User: The target is a bacterial endonuclease domain-containing protein.

Target sequence: MTEAERVLWEHLRAGRLGGWRFRRQHPVDRFVLDFYCPAARLAVELDGAQHHTPDGRARDTERDDWLRRRHGIRMLRFDNAKLLRQPDAVLDRIRQALDPR

Starting minibinder: MYYPLYNNRVFLNLMFLFLEEEMERQGRSAADFEEVDDVADEVNDSNADDPVEFRAALRAILRLYRKFGVSIDDFYDYLRERFR

A model of the two together, with the target as the first chain:
Amino acid sequence: MTEAERVLWEHLRAGRLGGWRFRRQHPVDRFVLDFYCPAARLAVELDGAQHHTPDGRARDTERDDWLRRRHGIRMLRFDNAKLLRQPDAVLDRIRQALDPR
Amino acid sequence: MYYPLYNNRVFLNLMFLFLEEEMERQGRSAADFEEVDDVADEVNDSNADDPVEFRAALRAILRLYRKFGVSIDDFYDYLRERFR
């Protein structure tokens, strides 16, 4: 578990973000989601630099489309660096996705 | 072919996934699912890499399996099919 993942889990655990229950390392099909909220069908993933290559982005797009079509799962992706520098901004984006109204 | 399990936490979460799928097939109530969610919160907050906490998490999940009539042998079959 990376430092960024540890930091995010500390904010998500025990319903700390608006009472929403998250699971970490949640398996779906052959994929393992970094963080997943079942009630909102929202997955949150923290990406390293390898995801910014053209091949990495294409793979992410195909995976995200599959998860949405097959399971109704929405995906939010953040860079590890973004989380470590601006954790409140990341948490605000997650909170907005959990309750978009 | 075996899909290698990433870690103890993934294993525990697979146990919850199978349990919840079986409970859905059984037509279990919202209250039954809330009980599972409460155990899952506790397990997700524990240290799955600590052997003592991992065994405690396993016992808590297996108690739910027993309570809801879900077979551990069927869970191992589920793993075999998933990671064939």
């Amino acid at each position: 578990m990376t430092e960024a993942e540890r930091v995010l889990w500390e904010h998500l655990r025990a319903g700390r973000l608006g009472g929403w229950r998250f699971r970490r390392q949640h398996p779906v099909d052959r994929f393992v989601l970094d963080f997943y909220c079942p009630a909102a069908r929202l997955a949150v993933e923290l990406d390293g630099a390898q995801h910014h290559t053209p091949d990495g982005r294409a793979r992410d797009t195909e995976r995200d489309d599959w998860l949405r079509r097959r399971h109704g799962i929405r995906m939010l992706r953040f860079d590890n660096a973004k989380l470590l520098r601006q954790p409140d901004a990341v948490l605000d984006r997650i909170r907005q996705a959990l309750d978009p109204r | 072919m075996y899909y290698p399990l990433y870690n103890n936490r993934v294993f525990l979460n697979l146990m919850f996934l199978f349990l919840e799928e079986e409970m859905e097939r059984q037509g279990r109530s919202a209250a039954d699912f809330e009980e599972v969610d409460d155990v899952a919160d506790e397990v997700n907050d524990s240290n799955a890499d600590d052997p003592v906490e991992f065994r405690a998490a396993l016992r808590a999940i297996l108690r739910l399996y027993r309570k809801f009539g879900v077979s551990i042998d069927d869970f191992y079959d589920y793993l075999r099919e998933r990671f064939r």

None of these binders has been made or tested; all structures and binding effects are predictions.

The first step makes Glu34Gln and Asp45Lys in the binder. Glu34 only grazes target Arg21, while Asp45 lies against target Arg13 in a salt bridge. What happens?

Model: The variant is predicted to bind more weakly, so the starting design remains the incumbent. It cannot be placed reliably on the target. Lysine may repel Arg13, but the two substitutions are not separated here.

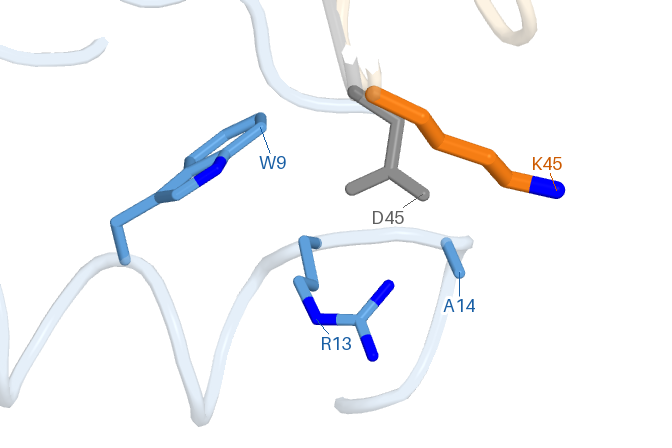
Asp45Lys overlaid on the earlier pose near target Trp9, Arg13 and Ala14, with the old side chain gray, the new one orange and target residues blue. Each close-up shows one of several predicted models, with close polar atoms joined by dashes; some don't hold up in repeat predictions, and the text doesn't count them.

User: What about Leu17Ile with Asp37Glu? Leu17, in helix 2, brushes target Pro27. Asp37, in helix 3, pairs with target Arg23 and rests against target Arg21, to which its backbone hydrogen-bonds.

Model: Computed binding goes up sharply, and this becomes the incumbent. Ile17 nestles against target His26 and Pro27, while Glu37 keeps the aspartate's contacts. Binder Val10 gains contact with Pro27, and binder Tyr6 leaves target Val32. Closer packing, a longer reach for the acid, or both could be responsible.

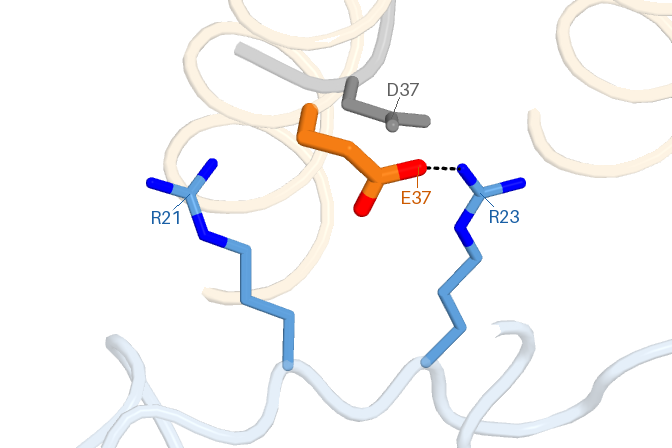
Asp37Glu beside target Arg21 and Arg23.

User: Next are Asn13Gln and Ala40Arg. Asn13, in helix 2, hydrogen-bonds to the backbone of target Arg24 and Gln25 and touches Pro27. Ala40, in helix 3, hardly reaches target Arg23.

Model: The pair is expected to hurt badly and is dropped. No dependable pose emerges. Glutamine may be too long for those backbone bonds, or the new arginine may repel Arg23.

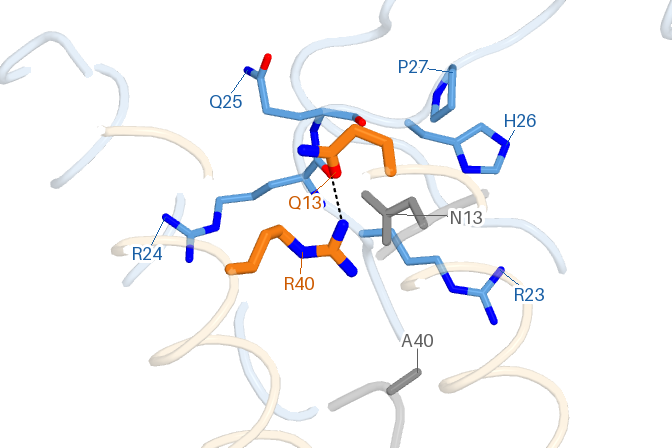
Asn13Gln and Ala40Arg with target Arg23 through Pro27.

User: How do Val10Leu and Asp41Glu fare? Val10, in helix 2, contacts target Pro27 and Val32. Asp41, in helix 3, sits against target Arg21 in a salt bridge.

Model: The variant is far inferior by the score, so the incumbent stays. Leu10 keeps Pro27 but loses Val32. Glu41 retains the salt bridge, but now leans on target Ala14 and hydrogen-bonds to the backbone of Gly15. Either larger side chain may spoil a close fit.

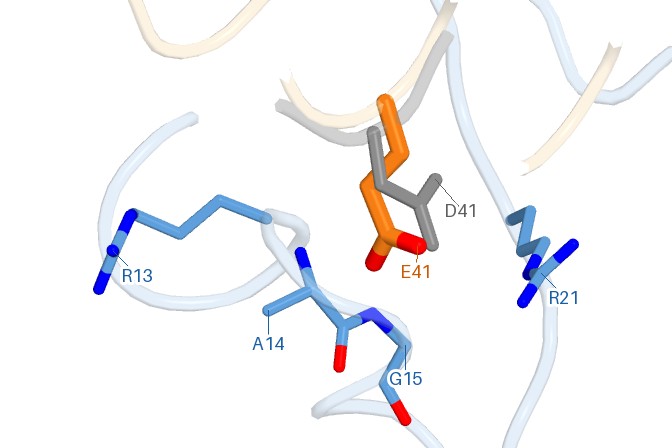
Asp41Glu among target Arg13, Ala14, Gly15 and Arg21.

User: And Tyr2Asn with Asp45Ala? Tyr2, in helix 1, has no lasting target contact, while Asp45, in helix 3, has its salt bridge to target Arg13.

Model: Computed binding goes down steeply, and neither is kept. The binder's placement is uncertain. Losing the salt bridge seems the likelier cause, though Tyr2 could matter to the fold.

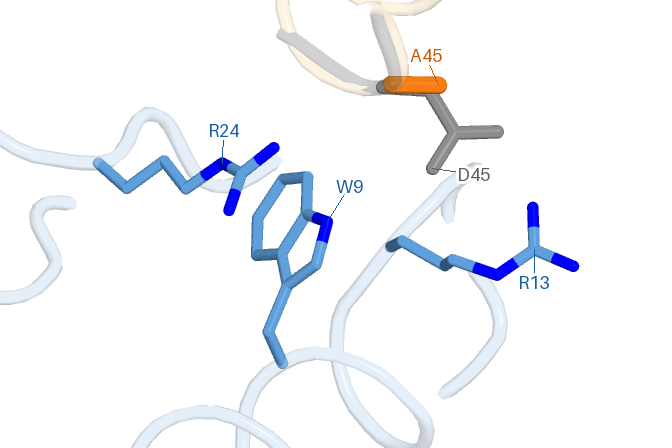
Asp45Ala overlaid on the earlier pose near target Trp9, Arg13 and Arg24.

User: Suppose the substitutions are Asp41Ser and Asp45Asn. These aspartates pair with target Arg21 and Arg13, respectively.

Model: That design is predicted to bind much more weakly and is set aside. It has no reliable pose. Both replacements are polar but uncharged, which suggests that hydrogen bonding alone cannot replace the charge at one or both sites.

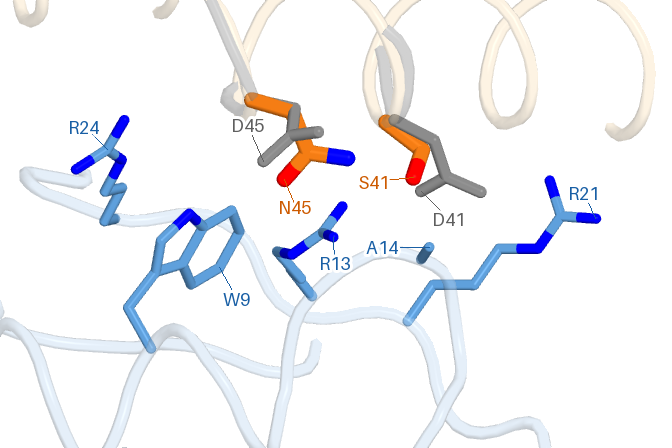
Asp41Ser and Asp45Asn overlaid on the earlier pose, with target residues including Arg13 and Arg21.

User: What does Asp45Trp do alone, replacing that same partner of target Arg13?

Model: It is expected to hurt greatly, so Asp45 stays. The tryptophan finds no consistent contact, and the binder shifts. Binder Glu24 and Phe33 now meet target Arg21, while binder Arg9 leaves target Arg24 and trades packing for a hydrogen bond at Gln25. With the earlier variants, this points to a need for a small acid at position 45.

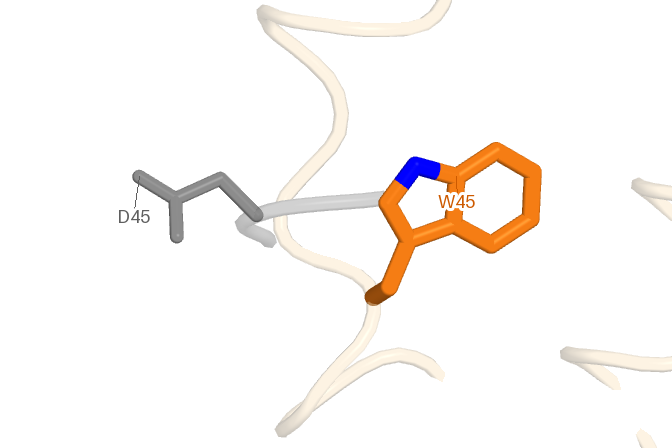
Asp45Trp with the old binder overlaid on the new pose and no target residue near enough to draw.

User: The next step pairs Pro4Met with Arg82Tyr. Pro4, in helix 1, makes no stable target contact. Arg82, in helix 5, hydrogen-bonds to the backbone of target Asp29.

Model: This variant is predicted to bind more tightly and becomes the incumbent. Met4 reaches target Pro27, Arg30 and Val32. Tyr82 keeps the hydrogen bond and also rests against Asp29, and binder Asn7 gains a hydrogen bond to target Gln25. Added nonpolar contact may help, as may less positive charge facing an arginine-rich target.

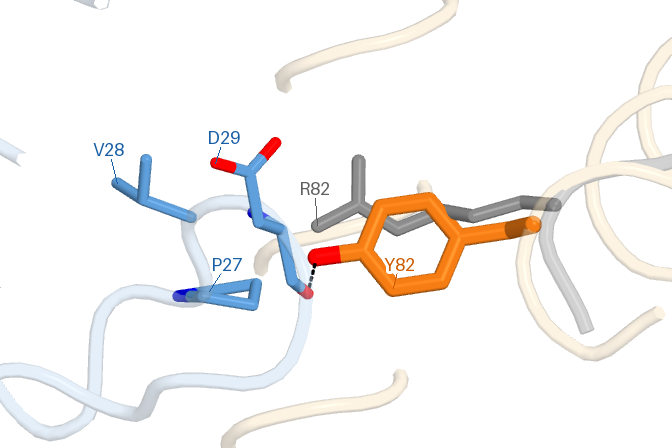
Arg82Tyr beside target Pro27, Val28 and Asp29.

User: What follows from Ile17Val and Glu37Asp? Ile17 lies against target His26 and Pro27, and Glu37 engages target Arg21 and Arg23.

Model: Computed binding falls a long way, and the incumbent stands. Val17 only skims its partners, and Asp37 loses steady contact with the target. Binder Met1, Asn7 and Arg9 also lose contacts. Both side chains are a carbon shorter, so either may lack the reach.

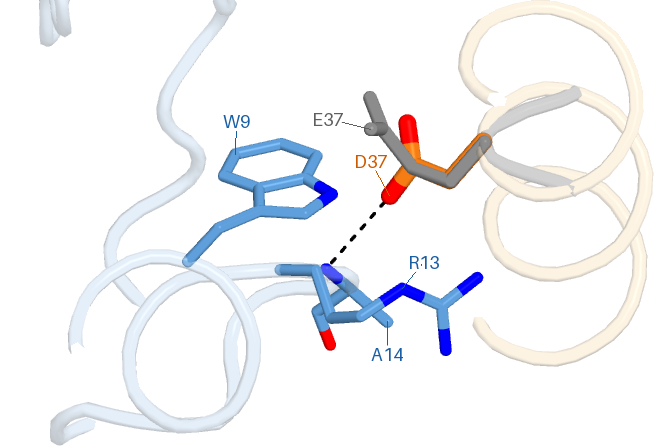
Glu37Asp with the old binder overlaid on the new pose, showing target Trp9, Arg13 and Ala14.

User: Consider Arg9Glu with Phe83Leu. Arg9, in helix 2, touches target Arg24 and Gln25, putting like charges close together. Phe83, in helix 5, has no regular target contact.

Model: The pair is far inferior by the score and is discarded. Glu9 forms a salt bridge with Arg24 and still touches Gln25, while Leu83 stays off the target. Some packing appears elsewhere, but binder Met4 loses target Arg30 and Val32, and binder Asn7 loses its hydrogen bond. Either substitution might unsettle the interface, Phe83Leu perhaps through the fold, so a new salt bridge guarantees little.

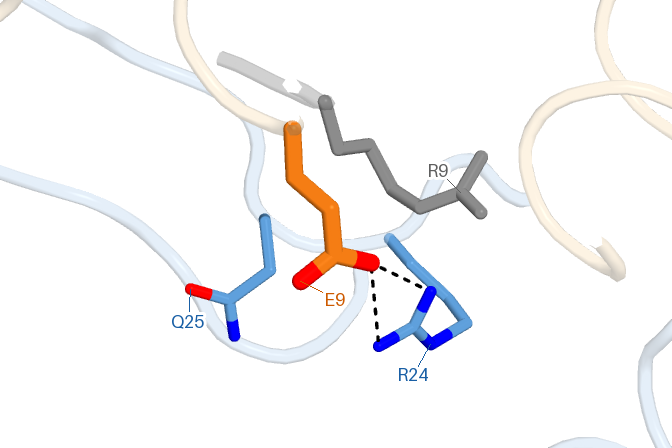
Arg9Glu beside target Arg24 and Gln25.

User: What about Asn44Gln? Asn44, in helix 3, contacts target Trp9 and Arg23. It hydrogen-bonds to the backbone of target Arg24, and its own backbone also bonds to that residue.

Model: Computed binding is about unchanged, and the incumbent keeps Asn44. Glutamine makes the same contacts, so the site appears to tolerate a longer amide.

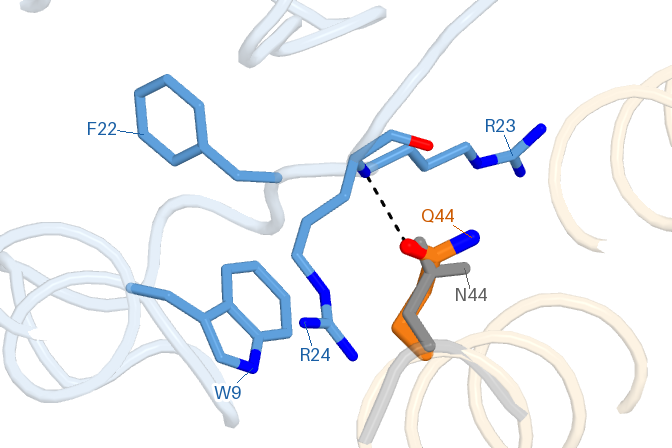
Asn44Gln with target Trp9, Phe22, Arg23 and Arg24.

User: And Glu37Asp by itself? Glu37 has the salt bridge to target Arg23 and the contacts with Arg21.

Model: It is predicted to bind far more weakly, so Glu37 stays. No trustworthy pose is found. Since the charge is the same, length probably matters here, which suggests that Asp37Glu contributed to the earlier gain.

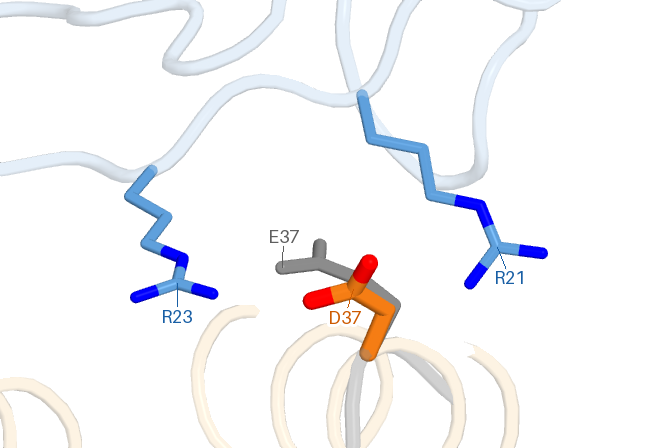
Glu37Asp overlaid on the earlier pose near target Arg21 and Arg23.

User: How does Asp38Phe fare? Asp38, in helix 3, forms a salt bridge with target Arg21.

Model: It is expected to hurt and is not kept. Phe38 scarcely meets Arg21, and the backbone of binder Glu37 loses its hydrogen bond to that arginine. The ring apparently offers too little to replace the charge pairing.

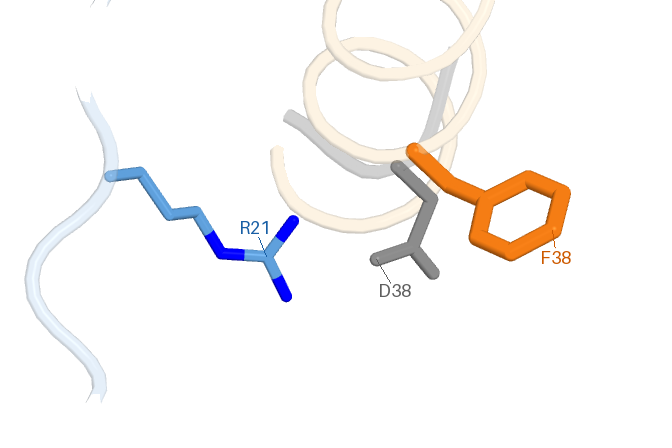
Asp38Phe beside target Arg21.

User: Next is Asn44Asp, at the asparagine that touches target Trp9 and Arg23 and exchanges hydrogen bonds with Arg24.

Model: Computed binding drops heavily, leaving the incumbent in place. Asp44 keeps Trp9 and the bond from its own backbone, but loses Arg23 and the bond to the target's backbone. Binder Asp41 also packs less against target Arg21. Asparagine and glutamine can donate a hydrogen bond to a backbone carbonyl and aspartate cannot, which likely explains the difference.

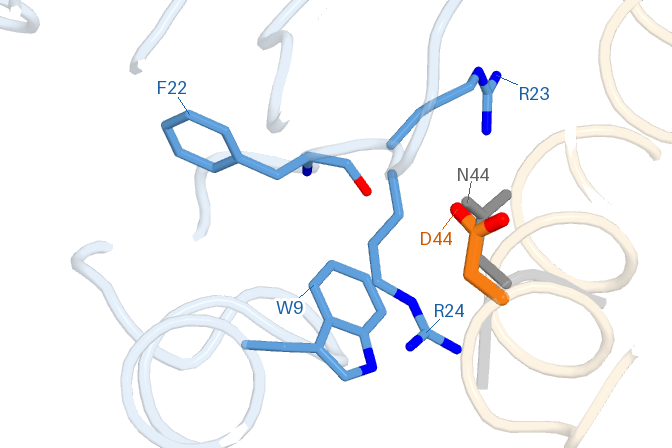
Asn44Asp with target Trp9, Phe22, Arg23 and Arg24.

User: What does Arg9Met do? Arg9 still lies against target Gln25 and the like-charged Arg24.

Model: It is superior by the score and becomes the incumbent. Met9 preserves the packing against both residues, and binder Val10 now also touches Gln25. A long neutral side chain plausibly keeps the fit without the repulsion. Glutamate removed the repulsion too, but it is more polar and came with another substitution.

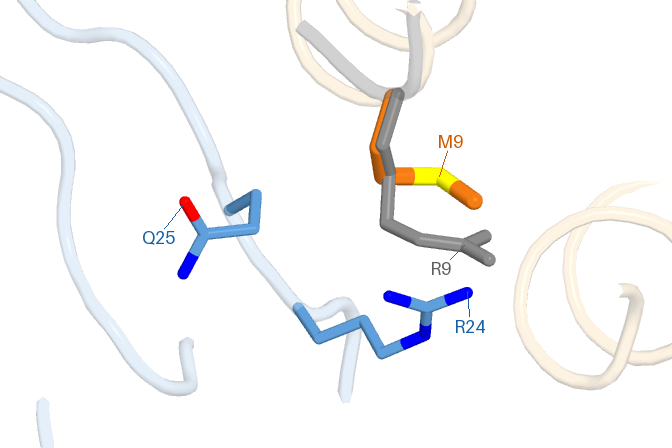
Arg9Met beside target Arg24 and Gln25.

User: And Met9Arg with Glu34Leu? Met9 rests on target Arg24 and Gln25, and Glu34, in helix 3, now has a salt bridge to target Arg21.

Model: The variant is predicted to bind more weakly and is not adopted. Arg9 keeps the packing but returns positive charge beside Arg24, while Leu34 only grazes Arg21. Both the repulsion and the lost salt bridge may contribute.

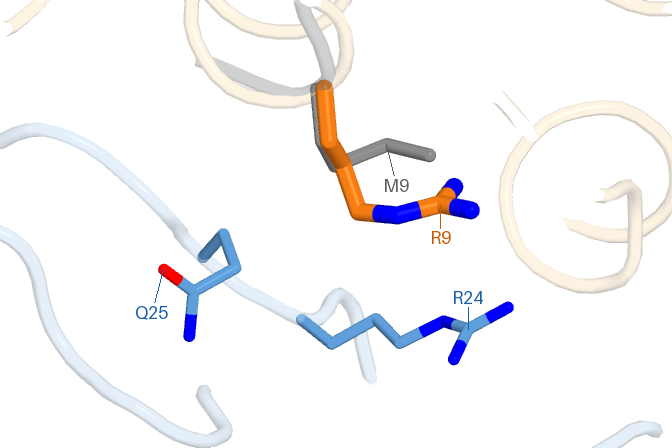
Met9Arg beside target Arg24 and Gln25.

User: Which design is best overall, and what does this target want from a binder?

Model: The best carries Pro4Met, Arg9Met, Leu17Ile, Asp37Glu and Arg82Tyr. It is predicted to bind far more tightly than the start, with a confidently modelled interface.

Its sequence: MYYMLYNNMVFLNLMFIFLEEEMERQGRSAADFEEVEDVADEVNDSNADDPVEFRAALRAILRLYRKFGVSIDDFYDYLREYFR

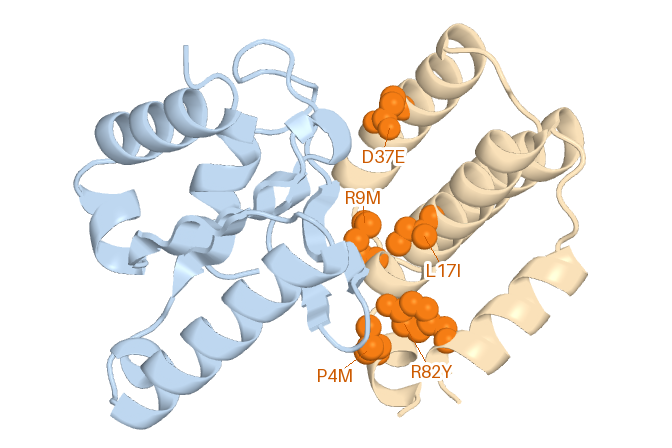
The whole final complex, with the target pale blue, the binder pale orange and side chains that differ from the start as orange spheres.

The predictions favor acids facing the target's arginines: binder Glu34, Asp38 and Asp41 at Arg21, Glu20 and Glu37 at Arg23, and Asp45 at Arg13. Single substitutions support Asp38, Asp45 and the longer glutamate at position 37.

They also favor neutral hydrogen-bonding groups along the target's backbone. Binder position 44 takes either amide, while Asn13 and Tyr82 make similar bonds but were never varied alone. Nonpolar binder residues Met4, Val10, Leu14 and Ile17 gather around target Pro27, and Met9 suits the spot beside target Arg24.

The changes to avoid, by these predictions, are removing the helix 3 acids, shortening Glu37, and placing positive charge next to the target's arginines. Negative charge is not favored everywhere, however: position 44 appears to need a hydrogen-bond donor even with arginines close by.